# Recognition of an Actinomycete PH Domain by a Helical Minibinder

A site built largely from strands and loops presents a mixture of charged side chains, nonpolar patches and exposed backbone. A binder must displace water from this surface and repay the cost with contacts of its own. Here the target is a PH domain-containing protein from Actinomycetes, and the binder has 71 residues arranged in two helices.

Target sequence: MIDFNTTFTKMGDMGHGEANTLLDGLLLDGETVHAAFTGTRGWVAFTDRRVIIVTAQGITGKKKDYTTLPYSGIRAASVDTTNGFDADANMELRIGDLGFSGLVGTATPCKIRLEFVPGVDVRDLERFVVDRIL

Starting binder: HEEEEEEEEKILLYIIDFLIDEHDKFMDKMEPRIRRLEKIDPEEAKKMYKELKRYNNKFVKTIYKMYDLLD

The two are predicted to dock like this:
Amino acid sequence: MIDFNTTFTKMGDMGHGEANTLLDGLLLDGETVHAAFTGTRGWVAFTDRRVIIVTAQGITGKKKDYTTLPYSGIRAASVDTTNGFDADANMELRIGDLGFSGLVGTATPCKIRLEFVPGVDVRDLERFVVDRIL
Amino acid sequence: HEEEEEEEEKILLYIIDFLIDEHDKFMDKMEPRIRRLEKIDPEEAKKMYKELKRYNNKFVKTIYKMYDLLD
Repeated sequence: MIDFNTTFTKMGDMGHGEANTLLDGLLLDGETVHAAFTGTRGWVAFTDRRVIIVTAQGITGKKKDYTTLPYSGIRAASVDTTNGFDADANMELRIGDLGFSGLVGTATPCKIRLEFVPGVDVRDLERFVVDRIL
Repeated sequence: HEEEEEEEEKILLYIIDFLIDEHDKFMDKMEPRIRRLEKIDPEEAKKMYKELKRYNNKFVKTIYKMYDLLD
């Protein structure tokens, strides 16, 4: 299961061909991938409909967890560009109430942090996400 | 035996986790060094960032191939 306080470090670009292969059978009819990223903790795809988060974490390491995060579930998207490089940006997605993991009595914030390797066009990604949230 | 396979799997996962941790440390150390180069020669720093990104992507693919060994 994904931990909604997870940081995905060293995320690099994933080609659209590779992304479509990995998402084969998971995309809805007409759903297109805008951008996809891969890292050692898993990979993340931003489609025209949702964010798909795939993790390889678990006791055995064999199990992959697929999580759908609709854009309507994202309360805020922030980008940190303090390093002064176009590709040296990080993105944080703050998530609203998911309603299934003990929201009552839980004080843990729900967010996903993506830290990209230098050279990734995070500004394009931010624009895309903002357009989908509004 | 199943117990031996579980022990081997735990060792493989430990090795993979170790590699990931060391890779993250390496990447963190490289960033400020290339940023220093950028102040002197921005175009060369761009080239170095491109190569570091390529290295990172290859490393990630290697990690996923190592996870496949658990199958």

All structures, and every verdict on whether a swap strengthens, weakens or maintains binding, come from computation rather than measurement.

## The strand edge and the acidic loop

Trial 1 changes the binder's asparagine 56 to histidine and leucine 70 to arginine. The asparagine hydrogen-bonds to the backbone of target Lys10 and touches Val117, while the leucine's backbone bonds to target Lys62. This binder is predicted to be weaker than the start. It cannot be placed reliably on the target, so the cause is unclear.

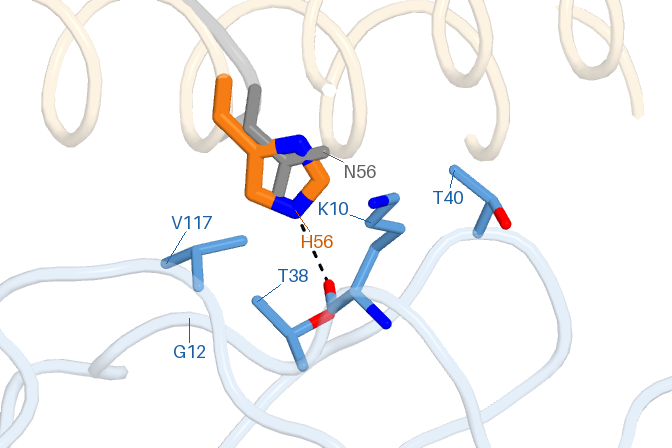
Asparagine 56 to histidine, with the old side chain gray, the new one orange, and target residues including Lys10 and Val117 blue. These views use one predicted model apiece and draw its polar contacts as dashes; a bond that most other predictions lack is treated as absent in the text.

Trial 2 swaps aspartate 28 to serine, glutamate 31 to arginine and arginine 35 to lysine. The aspartate pairs with target Lys10, the glutamate lies near target Asp88, and the arginine pairs with Asp88 while touching Asn83 and Phe85. According to the model, these swaps likely diminish binding. No dependable structure emerges, though disturbing established salt bridges is a plausible cost.

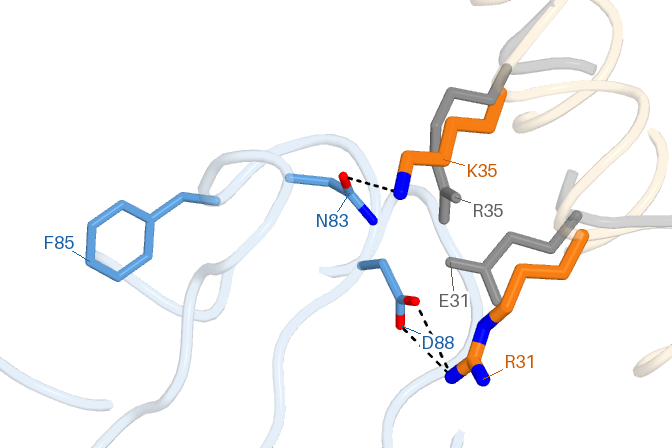
Arginine 35 to lysine and glutamate 31 to arginine, beside target Asn83, Phe85 and Asp88.

## The target's Thr40 loop and its flanks

Trial 3 changes glutamate 43 to lysine, away from the interface, and tyrosine 64 to tryptophan. The tyrosine bonds to the target backbone at Gly39 and Gly42 and rests against Trp43. In short, the prediction is better binding, and this becomes the running best. Binder Trp64 keeps the Gly39 bond and covers target Gly42, Ala56 and Lys64, while binder Asp17 gains a salt bridge to target Arg41. The larger ring may fit this loop better, although neither swap is tested alone.

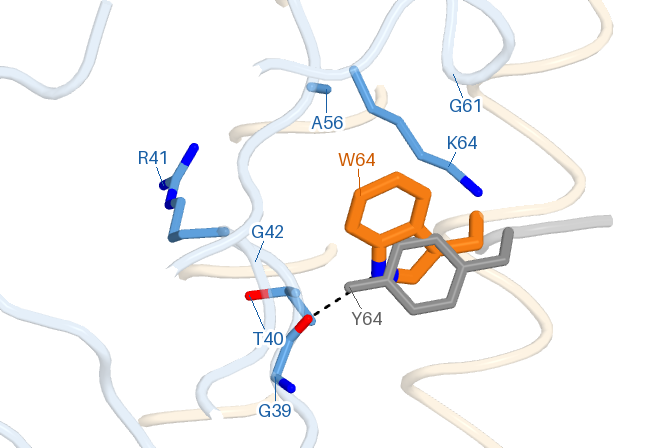
Tyrosine 64 to tryptophan, among target Gly39, Gly42, Ala56 and Lys64.

Trial 4 swaps aspartate 24 to leucine, glutamate 31 to histidine and aspartate 71 to asparagine. Binder Asp24 bonds to target Thr9 and touches Lys10, the glutamate neighbors target Asp88, and binder Asp71 touches target Lys62. With these swaps, the complex is predicted to form far less readily. Its geometry is uncertain, but leucine cannot supply the side-chain hydrogen bond, which may contribute.

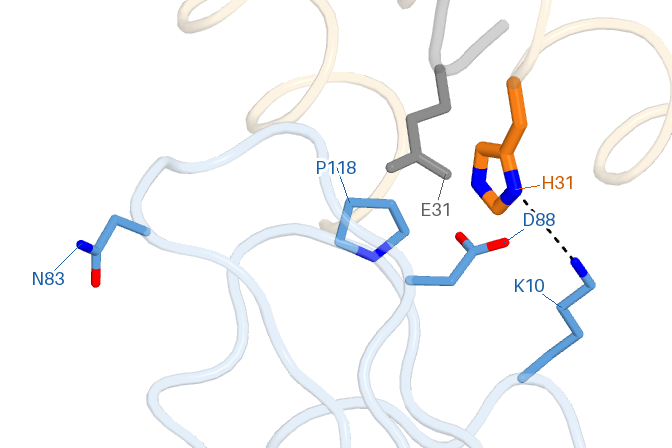
Glutamate 31 to histidine, near target Lys10, Asp88 and Pro118.

Trial 5 changes glutamate 9 to valine, aspartate 21 to glutamate and phenylalanine 59 to aspartate. The first two graze target Ile59 and Arg41, respectively, and the phenylalanine lies against target Thr40. The modelled binder is weaker than the running best. No clear arrangement emerges, but replacing a packed ring with a charge could be costly.

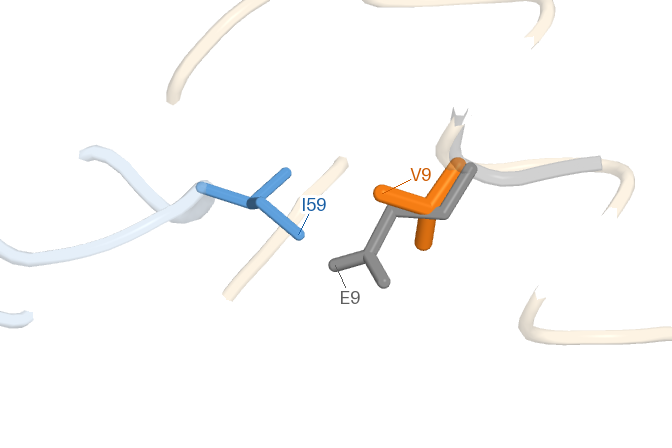
Glutamate 9 to valine near target Ile59, with the variant laid onto the earlier design's pose.

Trial 6 swaps leucine 13 to tyrosine, isoleucine 20 to glutamine and aspartate 71 to valine. On the target, the leucine touches Ile59, the isoleucine Thr40 and Arg41, and the aspartate Lys62. The model suggests diminished binding. The tyrosine keeps its partner and the glutamine hydrogen-bonds to both of its neighbors, but the Lys62 contact and the bond to target Thr9 disappear. The new bonds may not repay the cost of stripping water from glutamine.

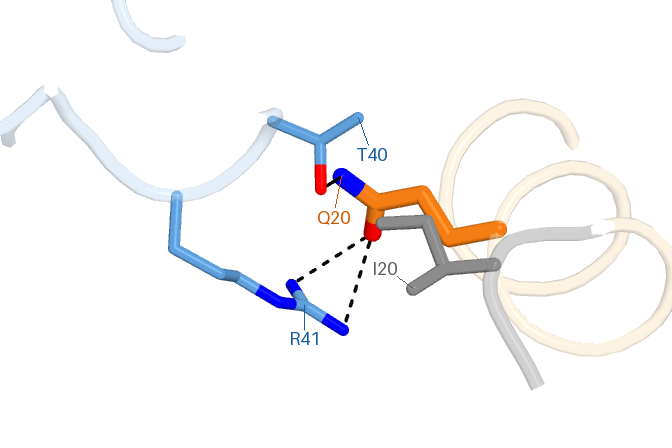
Isoleucine 20 to glutamine, beside target Thr40 and Arg41.

## The two ends of the interface

Trial 7 changes isoleucine 34 to alanine, glutamate 38 to lysine and asparagine 57 to lysine. The isoleucine has no lasting partner, the glutamate touches target Phe85, and the asparagine bonds to the backbone of target Asp13. The computed verdict is likely better binding, and all three swaps are kept. Binder Lys38 forms a salt bridge with target Asp86, whereas binder Lys57 only brushes Asp13. Bringing positive charge to an acidic loop is the likeliest, though unisolated, benefit.

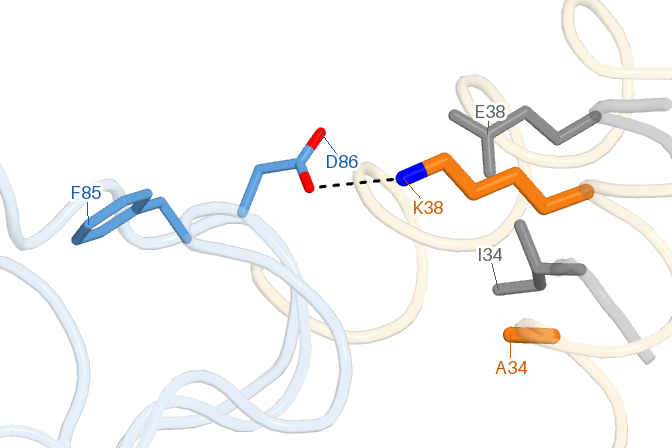
Glutamate 38 to lysine and isoleucine 34 to alanine, with target Phe85 and Asp86.

Trial 8 swaps glutamate 31 to phenylalanine, tyrosine 49 to glutamine and tyrosine 67 to tryptophan. The glutamate pairs with target Lys10 and touches Pro118, close to the like-charged Asp88. Binder Tyr49 touches target Ala87 and Pro118, and binder Tyr67 touches target Ala56 and bonds to the Thr40 backbone. The complex is expected to form more readily, making this the running best. The phenylalanine meets target Val117 and Pro118, the glutamine retains Pro118, and the tryptophan adds target Gln57 to its predecessor's contacts. Reduced repulsion and broader packing may both help.

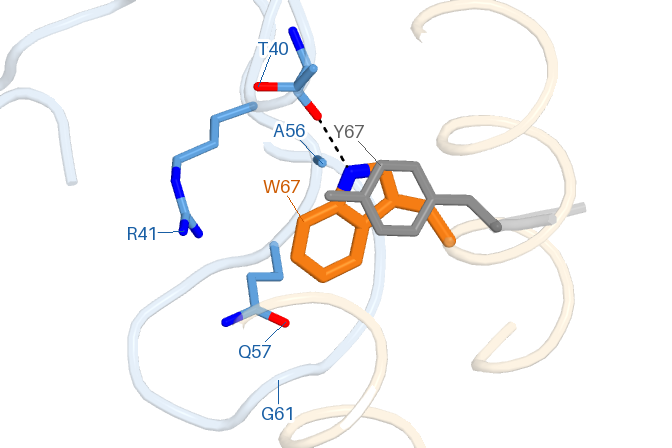
Tyrosine 67 to tryptophan, beside target Thr40, Ala56 and Gln57.

Trial 9 changes phenylalanine 31 to isoleucine and tryptophan 67 to arginine, replacing the rings that lie on target Pro118 and Ala56. This binder is predicted to be weaker than the running best. The isoleucine trades target Val117 for Lys10. The arginine keeps the Thr40 bond but gives up the ring's packing and approaches target Arg41, which probably repels it.

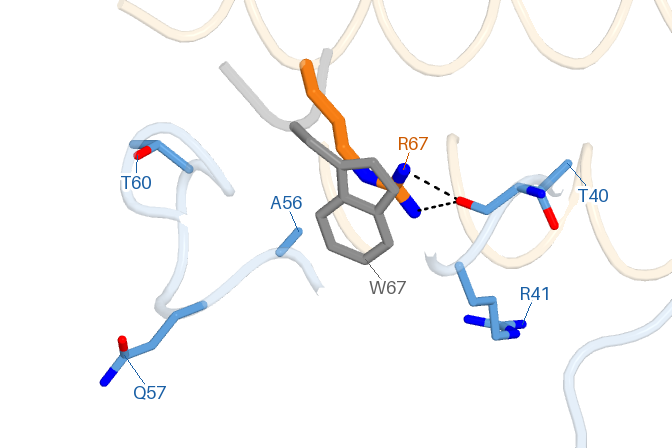
Tryptophan 67 to arginine, near target Thr40, Arg41 and Ala56.

Trial 10 swaps leucine 13 to proline and arginine 35 to lysine. The leucine grazes target Gln57, while the arginine touches target Ala87 and pairs with Asp88. By the model's account, binding likely falls. The proline touches target Ile59, the lysine scarcely reaches Asp88, and binder Trp67 loses its bond to the target backbone. Lysine's shorter reach or proline's disruption of the helix could be responsible.

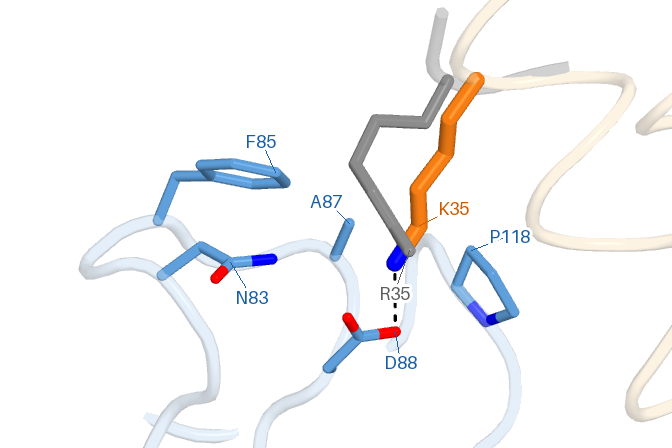
Arginine 35 to lysine, near target Phe85, Ala87 and Asp88.

Trial 11 changes phenylalanine 59 to tyrosine and leucine 70 to phenylalanine. The former rests on target Thr40, and the latter now has no persistent contact. In brief, worse binding is expected. Binder Phe70 finds no partner, the tyrosine hardly meets Thr40, and binder Trp67 loses its bond there. The added hydroxyl may unsettle packing around this loop.

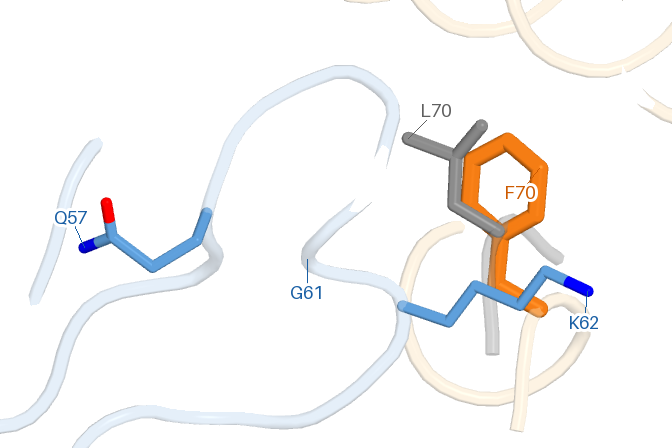
Leucine 70 to phenylalanine, with target Gln57, Gly61 and Lys62.

## The surface around target Lys10

Trial 12 swaps proline 32 to alanine, asparagine 56 to tyrosine and lysine 57 to leucine. The proline has no steady partner, the asparagine bonds to the backbone of target Lys10, and the lysine skims target Asp13 and Glu18. The modelled complex forms less readily. The tyrosine keeps the bond and packs against target Lys10 and Val117, and the leucine meets target Gly12. Bonds to target Thr9 and Pro118 and some packing at Thr40 are lost, but the contacts identify no single cause.

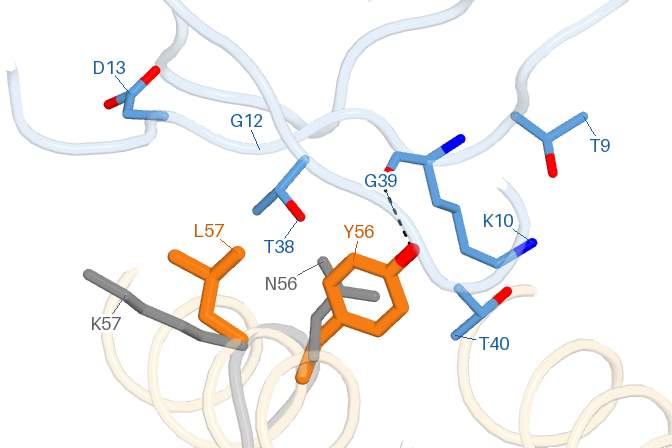
Asparagine 56 to tyrosine and lysine 57 to leucine, near target Lys10, Gly12 and Asp13.

Trial 13 changes histidine 1 to glycine, histidine 23 to asparagine and asparagine 56 to tyrosine. Of the histidines, only the second grazes the target, at Thr40, while the asparagine holds its Lys10 bond. This binder is predicted to be stronger and becomes the running best. Binder Tyr56 retains that bond and spans target Lys10, Thr40 and Val117, and binder Asp24 exchanges its Thr9 bond for a salt bridge to Lys10. Since the same tyrosine appears in trial 12, the accompanying swaps evidently matter.

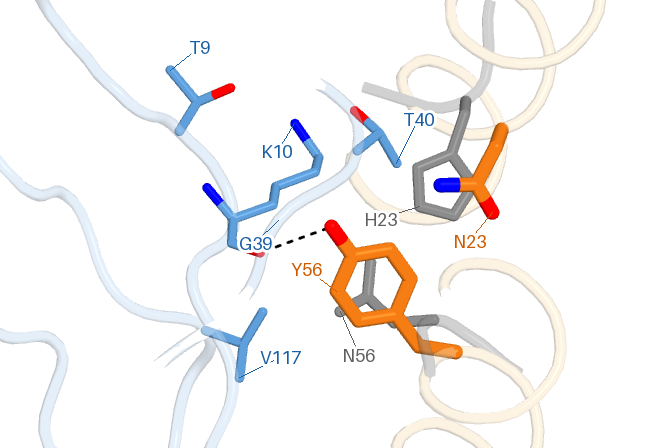
Asparagine 56 to tyrosine and histidine 23 to asparagine, with target Lys10, Thr40 and Val117.

Trial 14 swaps phenylalanine 31 to leucine, arginine 35 to glutamate and tyrosine 56 to asparagine. These residues engage target Pro118, Asp88 and the Lys10 patch, respectively. The calculation points to diminished binding. The leucine still touches Pro118, but the asparagine keeps only the backbone bond, and the Asp88 salt bridge vanishes. Lost packing and an acid facing an acidic loop probably both count.

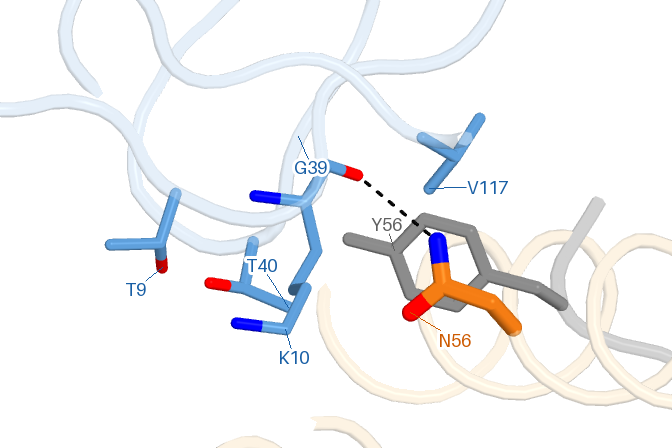
Tyrosine 56 to asparagine, beside target Lys10, Thr40 and Val117.

## The outer loops

Trial 15 changes phenylalanine 31 to tyrosine and aspartate 68 to asparagine. The ring lies on target Pro118, and the acid pairs with target Lys64. The prediction, in short, is no real change, so the running best stands. The tyrosine preserves the packing and the asparagine hydrogen-bonds to Lys64, which suggests that both are adequate substitutes.

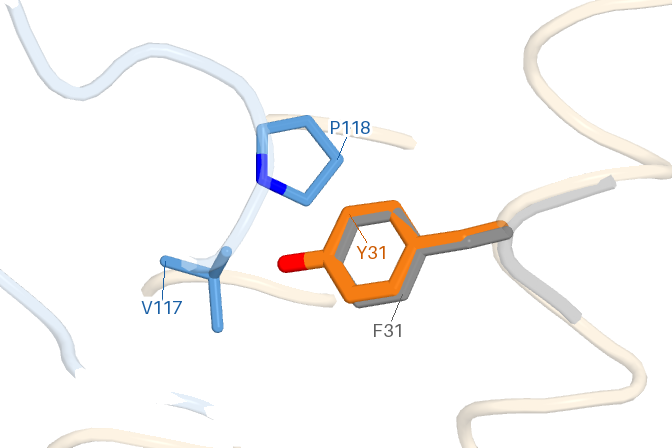
Phenylalanine 31 to tyrosine, beside target Val117 and Pro118.

Trial 16 swaps lysine 61 to asparagine, tryptophan 67 to histidine and leucine 70 to glutamine. The lysine and leucine brush target Glu18 and Lys62, respectively, while the tryptophan engages target Thr40, Ala56 and Gln57. The complex is predicted to form far less readily. The histidine retains only Ala56, the other two remain marginal, and binder Ile63 and Trp64 lose packing. The smaller ring may leave this whole patch poorly supported.

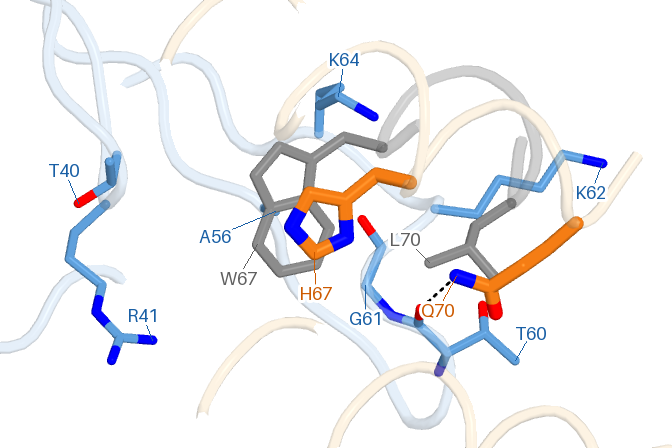
Tryptophan 67 to histidine and leucine 70 to glutamine, near target Thr40, Ala56 and Lys62.

Trial 17 changes arginine 35 to histidine, lysine 38 to isoleucine and leucine 70 to serine. The arginine pairs with target Asp88, the lysine pairs with Asp86 and touches Phe85, and the leucine grazes target Lys62. The modelled binder is far weaker than the running best. The histidine touches Phe85, but the other two have no lasting contacts. Losing both salt bridges to the acidic loop is the probable reason.

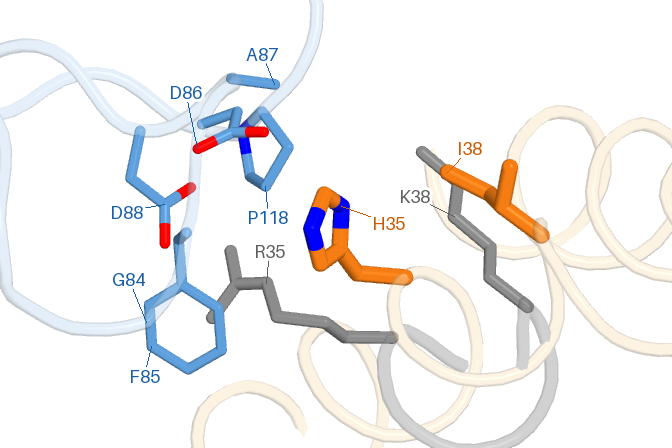
Arginine 35 to histidine and lysine 38 to isoleucine, with target Phe85, Asp86 and Asp88.

## The whole interface

The best design overall comes from trial 13 and also carries the swaps of trials 3, 7 and 8. It is predicted to bind far better than the start, with a confidently modelled interface.

Final binder: GEEEEEEEEKILLYIIDFLIDENDKFMDKMFPRARRLKKIDPKEAKKMQKELKRYYKKFVKTIWKMWDLLD

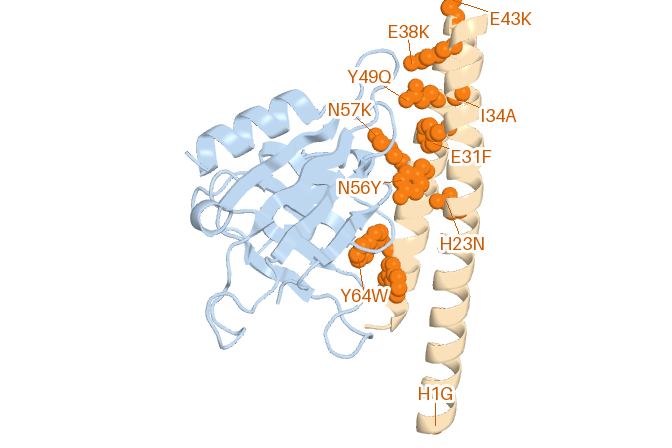
The final complex, with the target pale blue, the binder pale orange and side chains that differ from the start as orange spheres.

On the binder's second helix, the predictions favor large aromatic side chains that both pack and hydrogen-bond to exposed backbone: Tyr56, Trp64 and Trp67 reach target Lys10, Gly39 and Thr40, respectively. Nonpolar binder residues Ile20, Phe59, Val60 and Ile63 surround the Thr40 loop. At binder position 31, phenylalanine or tyrosine suits target Pro118.

The predictions also favor locally matched charges. Binder Arg35 and Lys38 face target Asp88 and Asp86. Among the binder's acids, Asp24 and Asp28 meet target Lys10, Asp17 meets target Arg41, and Asp68 and Asp71 meet target Lys64, although asparagine appears tolerable at position 68.

The modelled outcomes argue against shortening or removing the positive side chains at the acidic loop, replacing binder Trp67 with a smaller ring or a cation, and adding polarity at binder positions 20 and 59. Because every trial combines swaps, each of these preferences remains an inference.